# Mutating an antibody Fv against a 4Fe-4S dicluster protein

The target was a 4Fe-4S dicluster domain-containing protein from the Bacteroidota/Chlorobiota group.

Target sequence: MIKGTIHVSIDICKGCELCIAACPQESLALSEQINKKGYRYAVLIKDNCTGCVNCALVCPDAVITVYREPKSAKKREAVEA

Starting Fv, numbered sequentially along each chain: VH: EVQLVESGGGLVQPDGSLRLSCAVSGYISSILYKWNWIRQTPGKGLEWVASVKAVGATRYNPSVKGRITISRDGSKNTFYLQMNSLRAEDTAVYYCAKSPLTEYGSSFDVWGQGTLVTVSS VL: DIQLTQSPSSLSASVGDRVTITCRASKSISYESRHFLNWYQQKPGRAPKLLIYAASRLQSGVPSRFSGSGSGTHFTLTISSLQPEDFATYYCQQDYDNPYTFGQGTKVEIK

Modelled complex:
């Protein structure tokens, strides 16, 4: 299984829910806390991301960076949609 | 509030097909939820079978791979479990259940009463 | 698949007793401070009912004598003062990874 993770630029996220709905691993949820602009934001809630990039592809604010480990067990590298 | 009622259970022959229905009443304003089927047998206990998200994406237990399909109607008041190529081990009480997609997980917070499916030998 | 094993499989207790049920996961079902373990109560002929989610959070409408704790691979459900209506089977369930799985159940009988 390919391992991945994500980073969310919290203060840019507007809480649209699209990335949460798109994640097949259900690695994301909407935080009950709000960012500096008053929005709830996406957070990584599990260590089960596979780096499929679905979340980054649907994000209207381009706030998500996806990282994944290559098949050959090389260093983890950033994957951008 | 939200209520779920299963129907469509009954006796079916091996290798047969059956379609279960879950009627939903009540209001849900968020797209961050799933509809689920869970089955229960005395020997294997509770087993999650399938989920469909409010936006249509589906997940399946590998144990039912290729034989079972979860779906929704266009009105969003009913969702289904289509079961094909049925086997004796599919005999169970089938529950439909709702789960949220939240920071605190996706527990099965509302359940229907269950419908019995019996696959005769 | 993440296996959940409950202990004990059954127990008998008196009204007023403190009851503790454990659930052990075959791998961690926690991430940072988040725990993906739920507890259900099921009475004969009825559907399961959610009691506890996220290891320790009490579902609305559930009496406060029910509590949950734990992290990683080890979780407990506690009934602080057993009541006659608590005679039931209790299940743990993980929602960390697909497929979601249940423990085998713990039957609580009242003496």
């Amino acid at each position: 299984m390919i391992k991945g993770t994500i980073h969310v630029s919290i203060d840019i996220c507007k809480g649209c829910e699209l990335c949460i709905a798109a994640c097949p691993q259900e690695s994301l949820a909407l935080s009950e806390q709000i960012n500096k602009k008053g929005y709830r934001y996406a957070v990584l809630i599990k260590d089960n991301c596979t780096g499929c990039v679905n979340c980054a592809l649907v994000c209207p604010d381009a706030v998500i960076t996806v990282y994944r480990e290559p098949k050959s067990a090389k260093k983890r590298e950033a994957v951008e949609a | 509030e939200v209520q779920l009622v299963e129907s469509g259970g009954g006796l079916v022959q091996p290798d047969g097909s059956l379609r279960l229905s879950c009627a939903v009443s009540g209001y849900i304003s968020s797209i961050l939820y799933k509809w689920n089927w869970i089955r229960q047998t005395p020997g294997k206990g509770l087993e999650w079978v399938a989920s469909v998200k409010a936006v249509g994406a589906t997940r399946y237990n590998p144990s039912v791979k290729g034989r079972i399909t979860i779906s929704r109607d266009g009105s969003k008041n009913t969702f289904y479990l289509q079961m094909n190529s049925l086997r004796a081990e599919d005999t169970a009480v089938y529950y439909c259940a709702k789960s949220p997609l939240t920071e605190y997980g996706s527990s099965f917070d509302v359940w229907g009463q269950g419908t019995l499916v019996t696959v005769s030998s | 698949d993440i296996q959940l094993t409950q202990s004990p499989s059954s127990l008998s207790a008196s009204v007023g007793d403190r009851v503790t049920i454990t659930c052990r996961a075959s791998k961690s079902i926690s991430y940072e401070s988040r725990h993906f373990l739920n507890w259900y109560q099921q009475k004969p002929g009825r559907a399961p009912k959610l009691l506890i989610y996220a290891a320790s959070r009490l579902q609305s409408g559930v009496p406060s004598r029910f509590s949950g704790s734990g992290s990683g691979t080890h979780f407990t459900l506690t009934i602080s003062s057993l009541q006659p209506e608590d005679f039931a089977t209790y299940y743990c369930q993980q929602d960390y990874d697909n497929p979601y799985t249940f423990g085998q159940g713990t039957k609580v009988e009242i003496k």

All structures and binding effects here were computed, not measured.

## 1. Heavy-chain Ile31Leu

Ile31, in CDR-H1, rested against target Glu17. Predicted affinity with leucine stayed about level with the starting design, which remained the current lead. Leu31 made no lasting contact, and heavy-chain Arg59 lost its hydrogen bond to the target's Pro24 backbone, so neither interaction seemed essential.

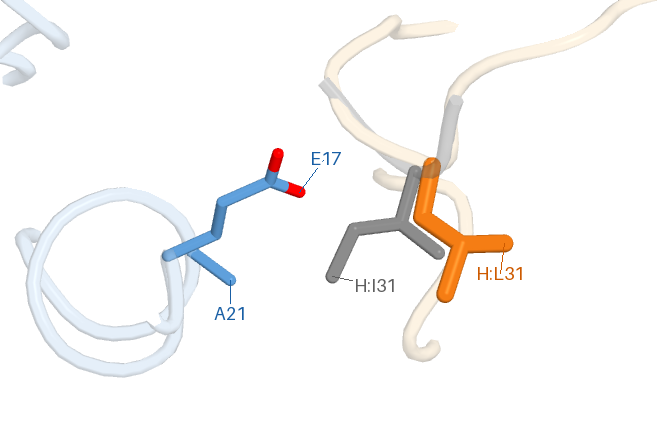
Heavy-chain Ile31Leu beside target Glu17 and Ala21, with the old side chain gray, the new one orange and target residues blue. The close-ups each come from a single predicted structure, whose polar contacts are dashed; a bond that most other predictions lack is treated as absent in the text.

## 2. Heavy-chain Leu32Phe

Leu32 lay against target Glu17 and Ile20. The phenylalanine variant was predicted to bind more weakly than the current lead. It could not be placed reliably, so the ring may have fitted poorly in these surroundings.

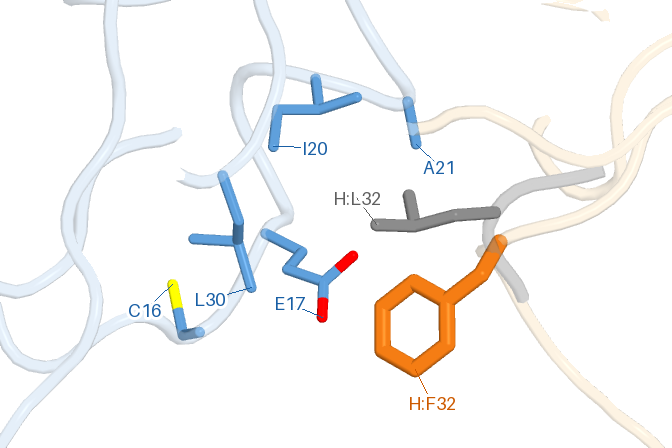
Heavy-chain Leu32Phe near target Glu17, Ile20 and Ala21.

## 3. Heavy-chain Ser30Asp and Tyr104Asn, light-chain Tyr31His

Ser30 grazed target Glu17, Tyr104 leaned on Glu32, and Tyr31 covered Leu44 through Asp47. Computed affinity decreased. No dependable binding mode emerged; shrinking both tyrosines, or putting an acid near Glu17, could have been responsible.

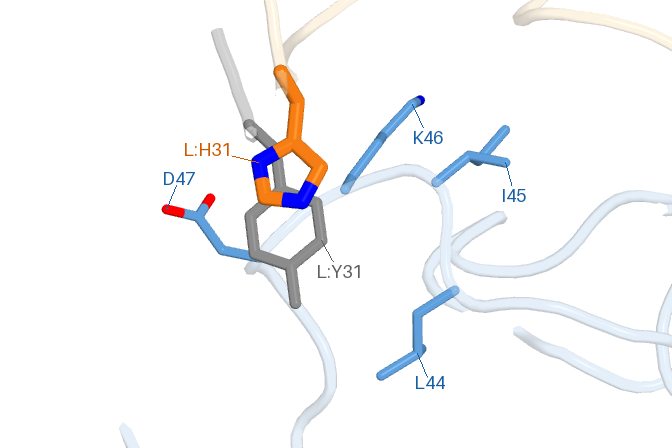
Light-chain Tyr31His beside target Leu44 through Asp47.

## 4. Heavy-chain Ala57Phe

Ala57, in CDR-H2, had no stable contact with the target. The mutation had essentially no net effect on predicted binding and was not kept. Phe57 reached target Ala22, but touching one small side chain apparently added little.

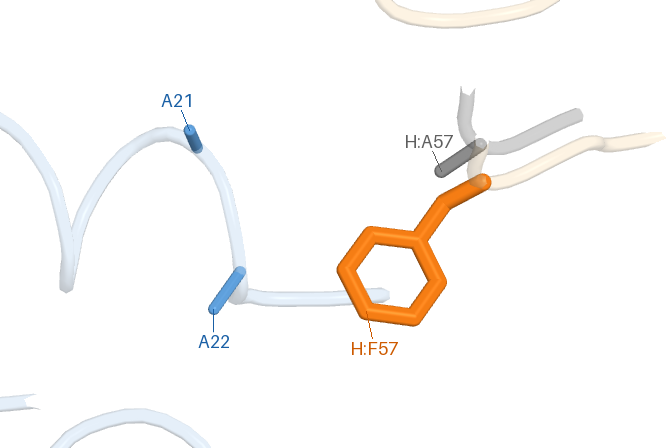
Heavy-chain Ala57Phe near target Ala21 and Ala22.

## 5. Heavy-chain Leu32Tyr, light-chain Tyr31His, Phe36Glu and Asp95Ser

Leu32 touched target Glu17 and Ile20. Tyr31 and Phe36 shared target Ile45 and Lys46, and Asp95's backbone hydrogen-bonded to Lys46. This candidate was modelled to engage far less strongly than the current lead. Its position was uncertain, but replacing aromatic cover over Ile45 with polar groups was a plausible cost.

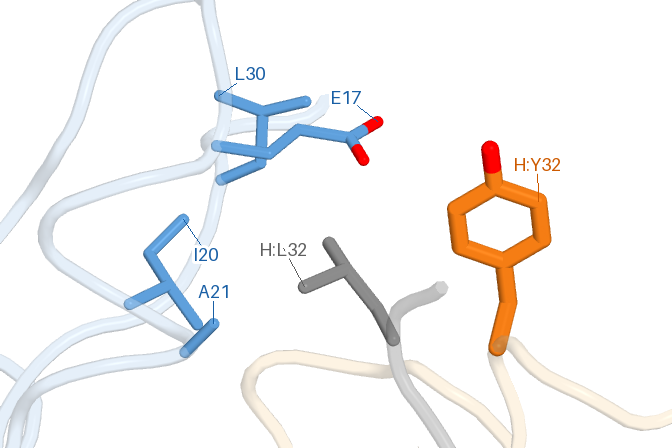
Heavy-chain Leu32Tyr laid onto the earlier design's pose, near target Glu17, Ile20 and Ala21.

## 6. Heavy-chain Pro100Val

Pro100, in CDR-H3, made no regular target contact. Predicted affinity improved, and this candidate became the current lead. Val100 did not engage the target either, but heavy-chain Leu101 now met target Ile20, and heavy-chain Ile31 reached Leu18 and Ala21. Removing proline's backbone constraint probably let the loops settle against this hydrophobic helix.

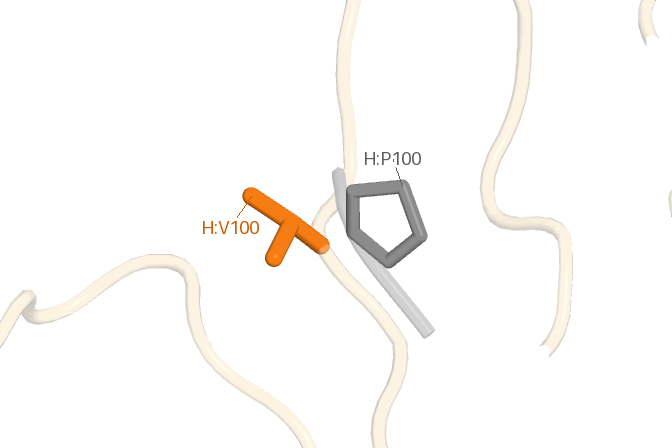
Heavy-chain Pro100Val, with no target residue close enough to be drawn.

## 7. Heavy-chain Leu101Phe

Leu101 sat against target Ile20 and Glu26. The variant was predicted to bind more weakly than the current lead. Phe101 touched the same residues, so the contacts did not explain the loss; a flat ring may have suited the space less well than a branched aliphatic chain.

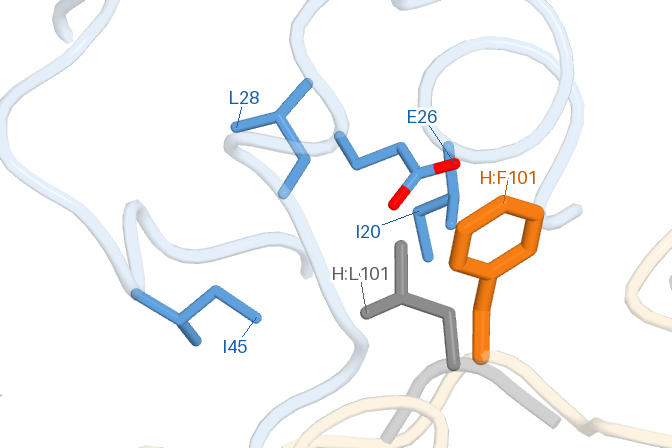
Heavy-chain Leu101Phe near target Ile20, Glu26, Leu28 and Ile45.

## 8. Heavy-chain Leu32Lys, Arg59Val and Glu103Tyr

Leu32 contacted target Glu17 and Ile20, and Arg59 hydrogen-bonded to the Pro24 backbone. Glu103 bonded to the backbone of target Glu32, close to its like charge. Computed affinity roughly matched the current lead, which was retained.

Lys32 formed a salt bridge with Glu17 but left Ile20, Val59 lost contact, and Tyr103 lay against Glu32 and Val43. Better charge pairing may have offset the lost interactions.

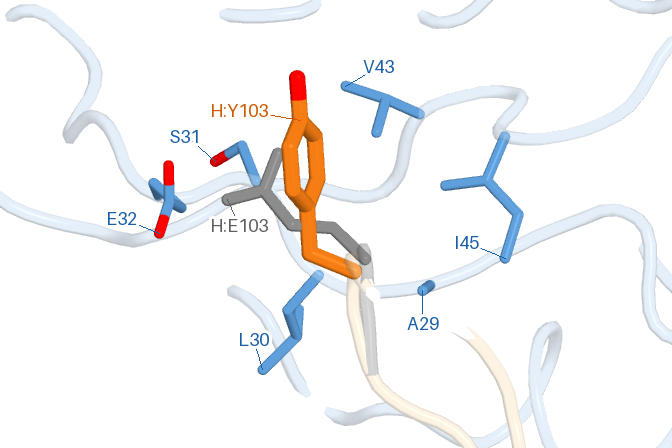
Heavy-chain Glu103Tyr near target Ser31, Glu32 and Val43.

## 9. Heavy-chain Tyr104Phe, light-chain Tyr31Asp and Asp95Met

Tyr104 touched and hydrogen-bonded to target Glu32, Tyr31 spanned Leu44 through Asp47, and Asp95's backbone bonded to Lys46. Predicted binding was severely impaired. No trustworthy complex resulted. Asp31 would have removed a broad ring and brought negative charge near target Asp47, though the other mutations could also have contributed.

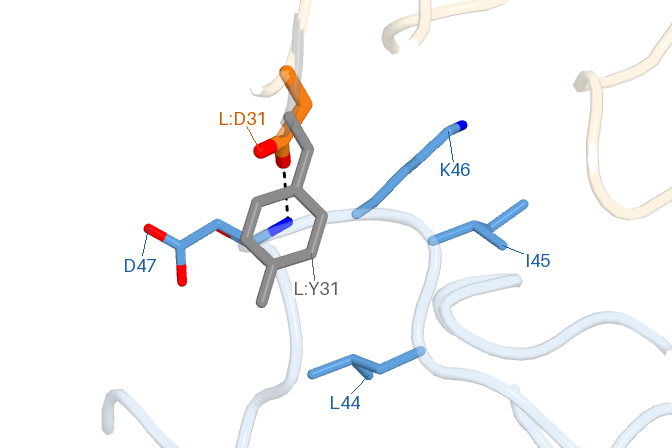
Light-chain Tyr31Asp beside target Leu44 through Asp47.

## 10. Heavy-chain Leu32Gly and Lys34Ser, light-chain Tyr31Phe and Tyr100Trp

Leu32 met target Glu17 and Ile20, while Tyr31 covered Leu44 through Asp47. Target Glu26 had a salt bridge from Lys34 and a hydrogen bond from Tyr100. This candidate was expected to engage less strongly than the current lead.

Phe31 preserved the tyrosine's contacts, but Gly32 and Trp100 only brushed the target and Ser34 lost touch. Those losses likely outweighed new salt bridges from heavy-chain Lys53 and Arg59 to Glu26.

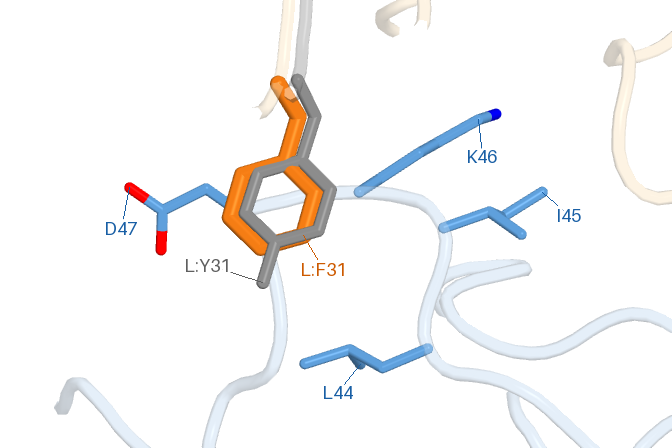
Light-chain Tyr31Phe beside target Leu44 through Asp47.

## 11. Heavy-chain Ile31Arg and Leu32Phe, light-chain Asp97Tyr

Ile31 touched target Glu17, Leu18 and Ala21, Leu32 touched Glu17 and Ile20, and Asp97 skimmed Gln25 and Asn48. Predicted affinity hardly departed from the current lead, which stayed in place.

Arg31 only grazed the target and Tyr97 made no lasting contact, while heavy-chain Lys53 traded its backbone bonds for a salt bridge to Glu26. Phe32 kept leucine's contacts, so its effect in candidate 2 apparently depended on context.

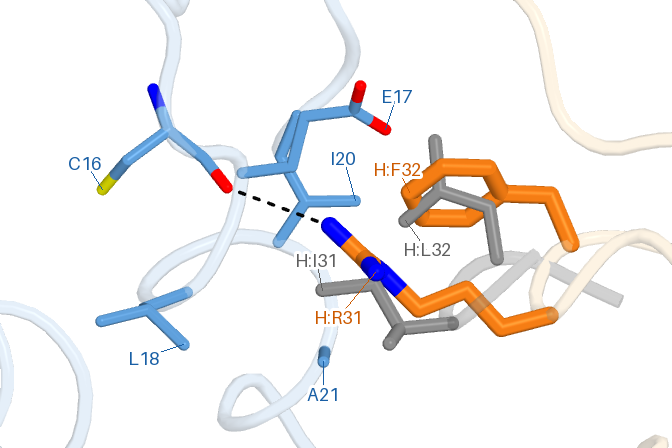
Heavy-chain Leu32Phe and Ile31Arg near target Glu17, Leu18, Ile20 and Ala21.

## 12. Heavy-chain Lys53Tyr, Val55Phe and Tyr104Lys

Lys53 hydrogen-bonded to the backbones of target Ala21 and Cys23, Val55 touched Ala21, and Tyr104 engaged Glu32. The variant was modelled as a weaker binder than the current lead.

Tyr53 bonded to Glu26 and Phe55 covered Ala21 and Ala22, but Lys104 found no partner despite its complementary charge. Heavy-chain Glu103 also released Glu32 and Leu101 left Ile20, suggesting a loosened CDR-H3.

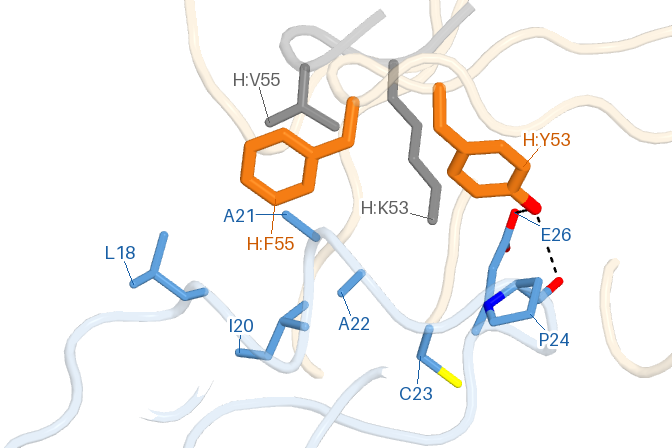
Heavy-chain Lys53Tyr and Val55Phe near target Ala21, Ala22, Cys23 and Glu26.

## 13. Heavy-chain Lys34Tyr, light-chain Tyr31Asn, Asp97Ala and Tyr100Trp

Lys34 and Tyr100 held target Glu26, Tyr31 lay across Leu44 through Asp47, and Asp97 lightly touched Gln25 and Asn48. Computed affinity dropped sharply.

Tyr34 touched Glu26 without a salt bridge, Trp100 scarcely reached it, and Ala97 had no contact. Asn31 offered only a hydrogen bond to the Ile45 backbone. Weakening both sites probably cost more than heavy-chain Arg59's new salt bridge to Glu26 returned.

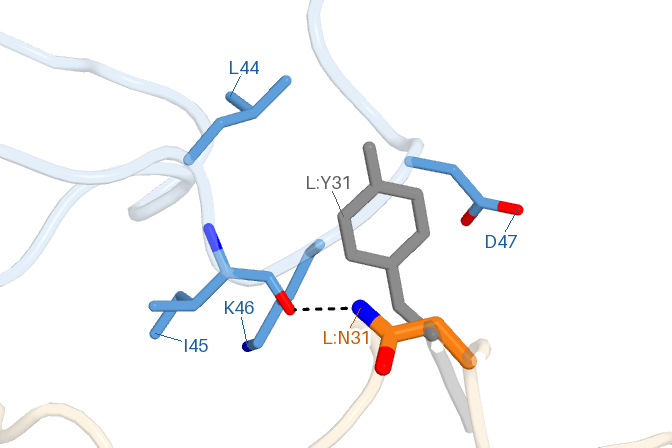
Light-chain Tyr31Asn beside target Leu44 through Asp47.

## 14. Heavy-chain Ser30Gly, Ala57Pro and Leu101Ile

Ser30 and Ala57 had no persistent contacts, while Leu101 touched target Ile20 and Glu26. Predicted binding was enhanced, making this candidate the current lead.

Pro57 nestled against target Ala22 and Pro24, Ile101 kept Ile20, and Gly30 made no contact. Heavy-chain Arg59 gained a salt bridge to Glu26, although it and Lys53 lost their bonds to the target backbone. Proline's compact nonpolar ring may have helped, but no mutation was tested alone.

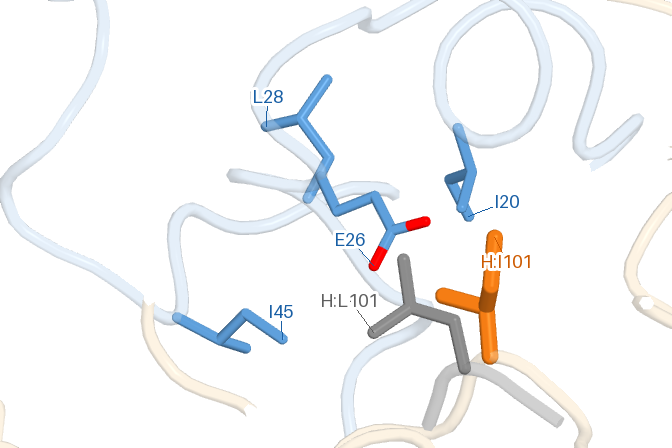
Heavy-chain Leu101Ile near target Ile20, Glu26, Leu28 and Ile45.

## 15. Heavy-chain Gly56Leu and Ser106Phe, light-chain Arg57Glu and Tyr96Pro

Gly56 grazed target Ala21 and Ala22, Ser106 grazed Glu26, and Arg57 had no stable contact. Tyr96 lay against Lys46, bonding to it through its own backbone and also to the Asp47 backbone. This candidate was predicted to engage far less strongly than the current lead.

Its placement was unreliable. Proline lacks both tyrosine's hydroxyl and a backbone NH, and the bulkier heavy-chain residues may have crowded the interface.

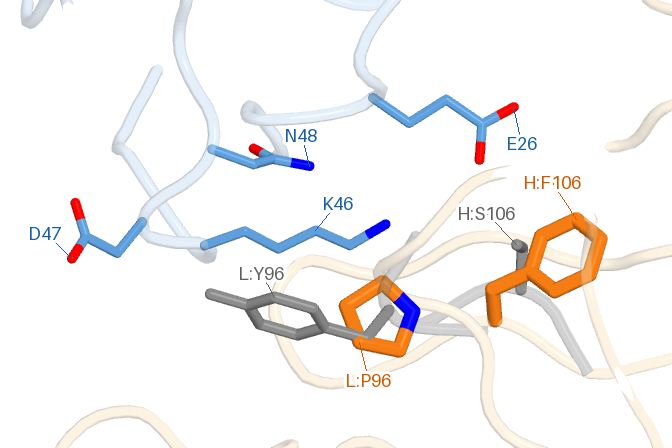
Light-chain Tyr96Pro and heavy-chain Ser106Phe laid onto the earlier design's pose, near target Glu26, Lys46, Asp47 and Asn48.

## 16. Heavy-chain Trp35Asp, Ala54Pro and Val55Ile, light-chain Glu32Gln

Of these residues, only Val55 consistently touched the target, at Ala21. Predicted affinity improved over the current lead, and all four mutations were kept.

Ile55 stayed on Ala21, and the others remained out of contact. Heavy-chain Arg59 regained its bond to the Pro24 backbone, and Ile101 reached Glu26. Subtle loop reshaping was a possible cause, with no single mutation to credit.

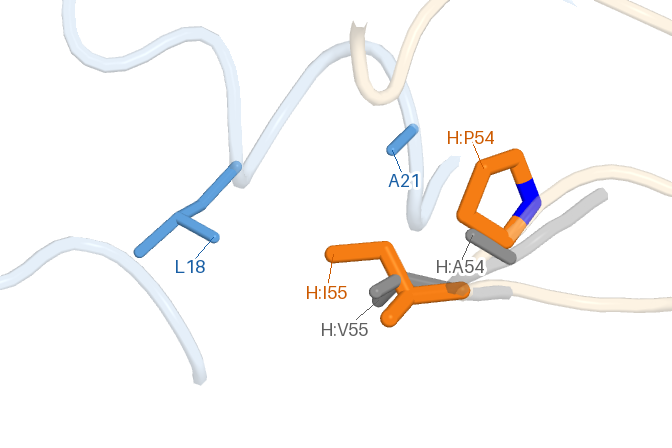
Heavy-chain Val55Ile and Ala54Pro near target Leu18 and Ala21.

## What this target wants from a binder

Candidate 16 was the best overall, combining the mutations of candidates 6, 14 and 16. It was predicted to bind far better than the start, with moderate confidence in its modelled interface.

Final sequence: VH: EVQLVESGGGLVQPDGSLRLSCAVSGYISGILYKDNWIRQTPGKGLEWVASVKPIGPTRYNPSVKGRITISRDGSKNTFYLQMNSLRAEDTAVYYCAKSVITEYGSSFDVWGQGTLVTVSS VL: DIQLTQSPSSLSASVGDRVTITCRASKSISYQSRHFLNWYQQKPGRAPKLLIYAASRLQSGVPSRFSGSGSGTHFTLTISSLQPEDFATYYCQQDYDNPYTFGQGTKVEIK

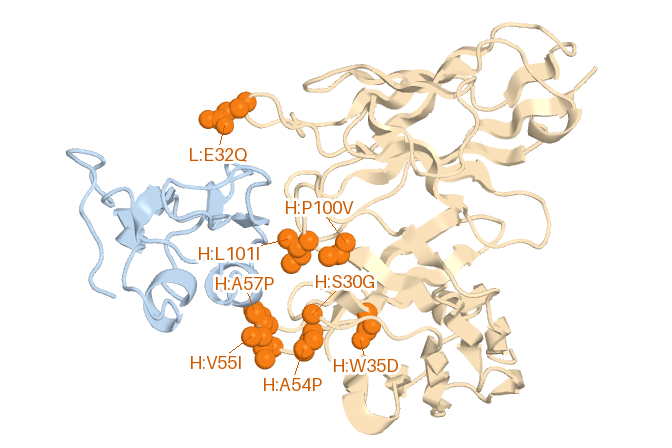
The whole final complex, with the target pale blue, the binder pale orange and side chains that differ from the start as orange spheres.

Around target Leu18 and Ile20 through Pro24, the predictions favored compact nonpolar side chains: heavy-chain Ile31, Leu32, Ile55, Pro57 and Ile101. Valine beat proline at heavy-chain position 100, apparently indirectly. Phenylalanine was disfavored at 101, neutral at 57 and context-dependent at 32.

At target Glu26, the favored designs offered positive charges and a hydrogen-bond donor through heavy-chain Lys34 and Arg59 and light-chain Tyr100. Losing Arg59 was tolerated in one combination, whereas both candidates lacking Lys34 and Tyr100 declined.

Along target Leu44 through Asp47, the predictions favored aromatic cover from light-chain Tyr31, Phe36 and Tyr96, with backbone hydrogen bonds from Asp95 and Tyr96 to Lys46. At target Glu32, they favored heavy-chain Tyr104. Every candidate replacing one of these aromatics fared worse, though always alongside other mutations.

Overall, the predictions argued against swapping those rings for small or charged residues, or adding bulk merely to gain contacts. They favored keeping the aromatic and charged anchors while adjusting the nearby heavy-chain loops.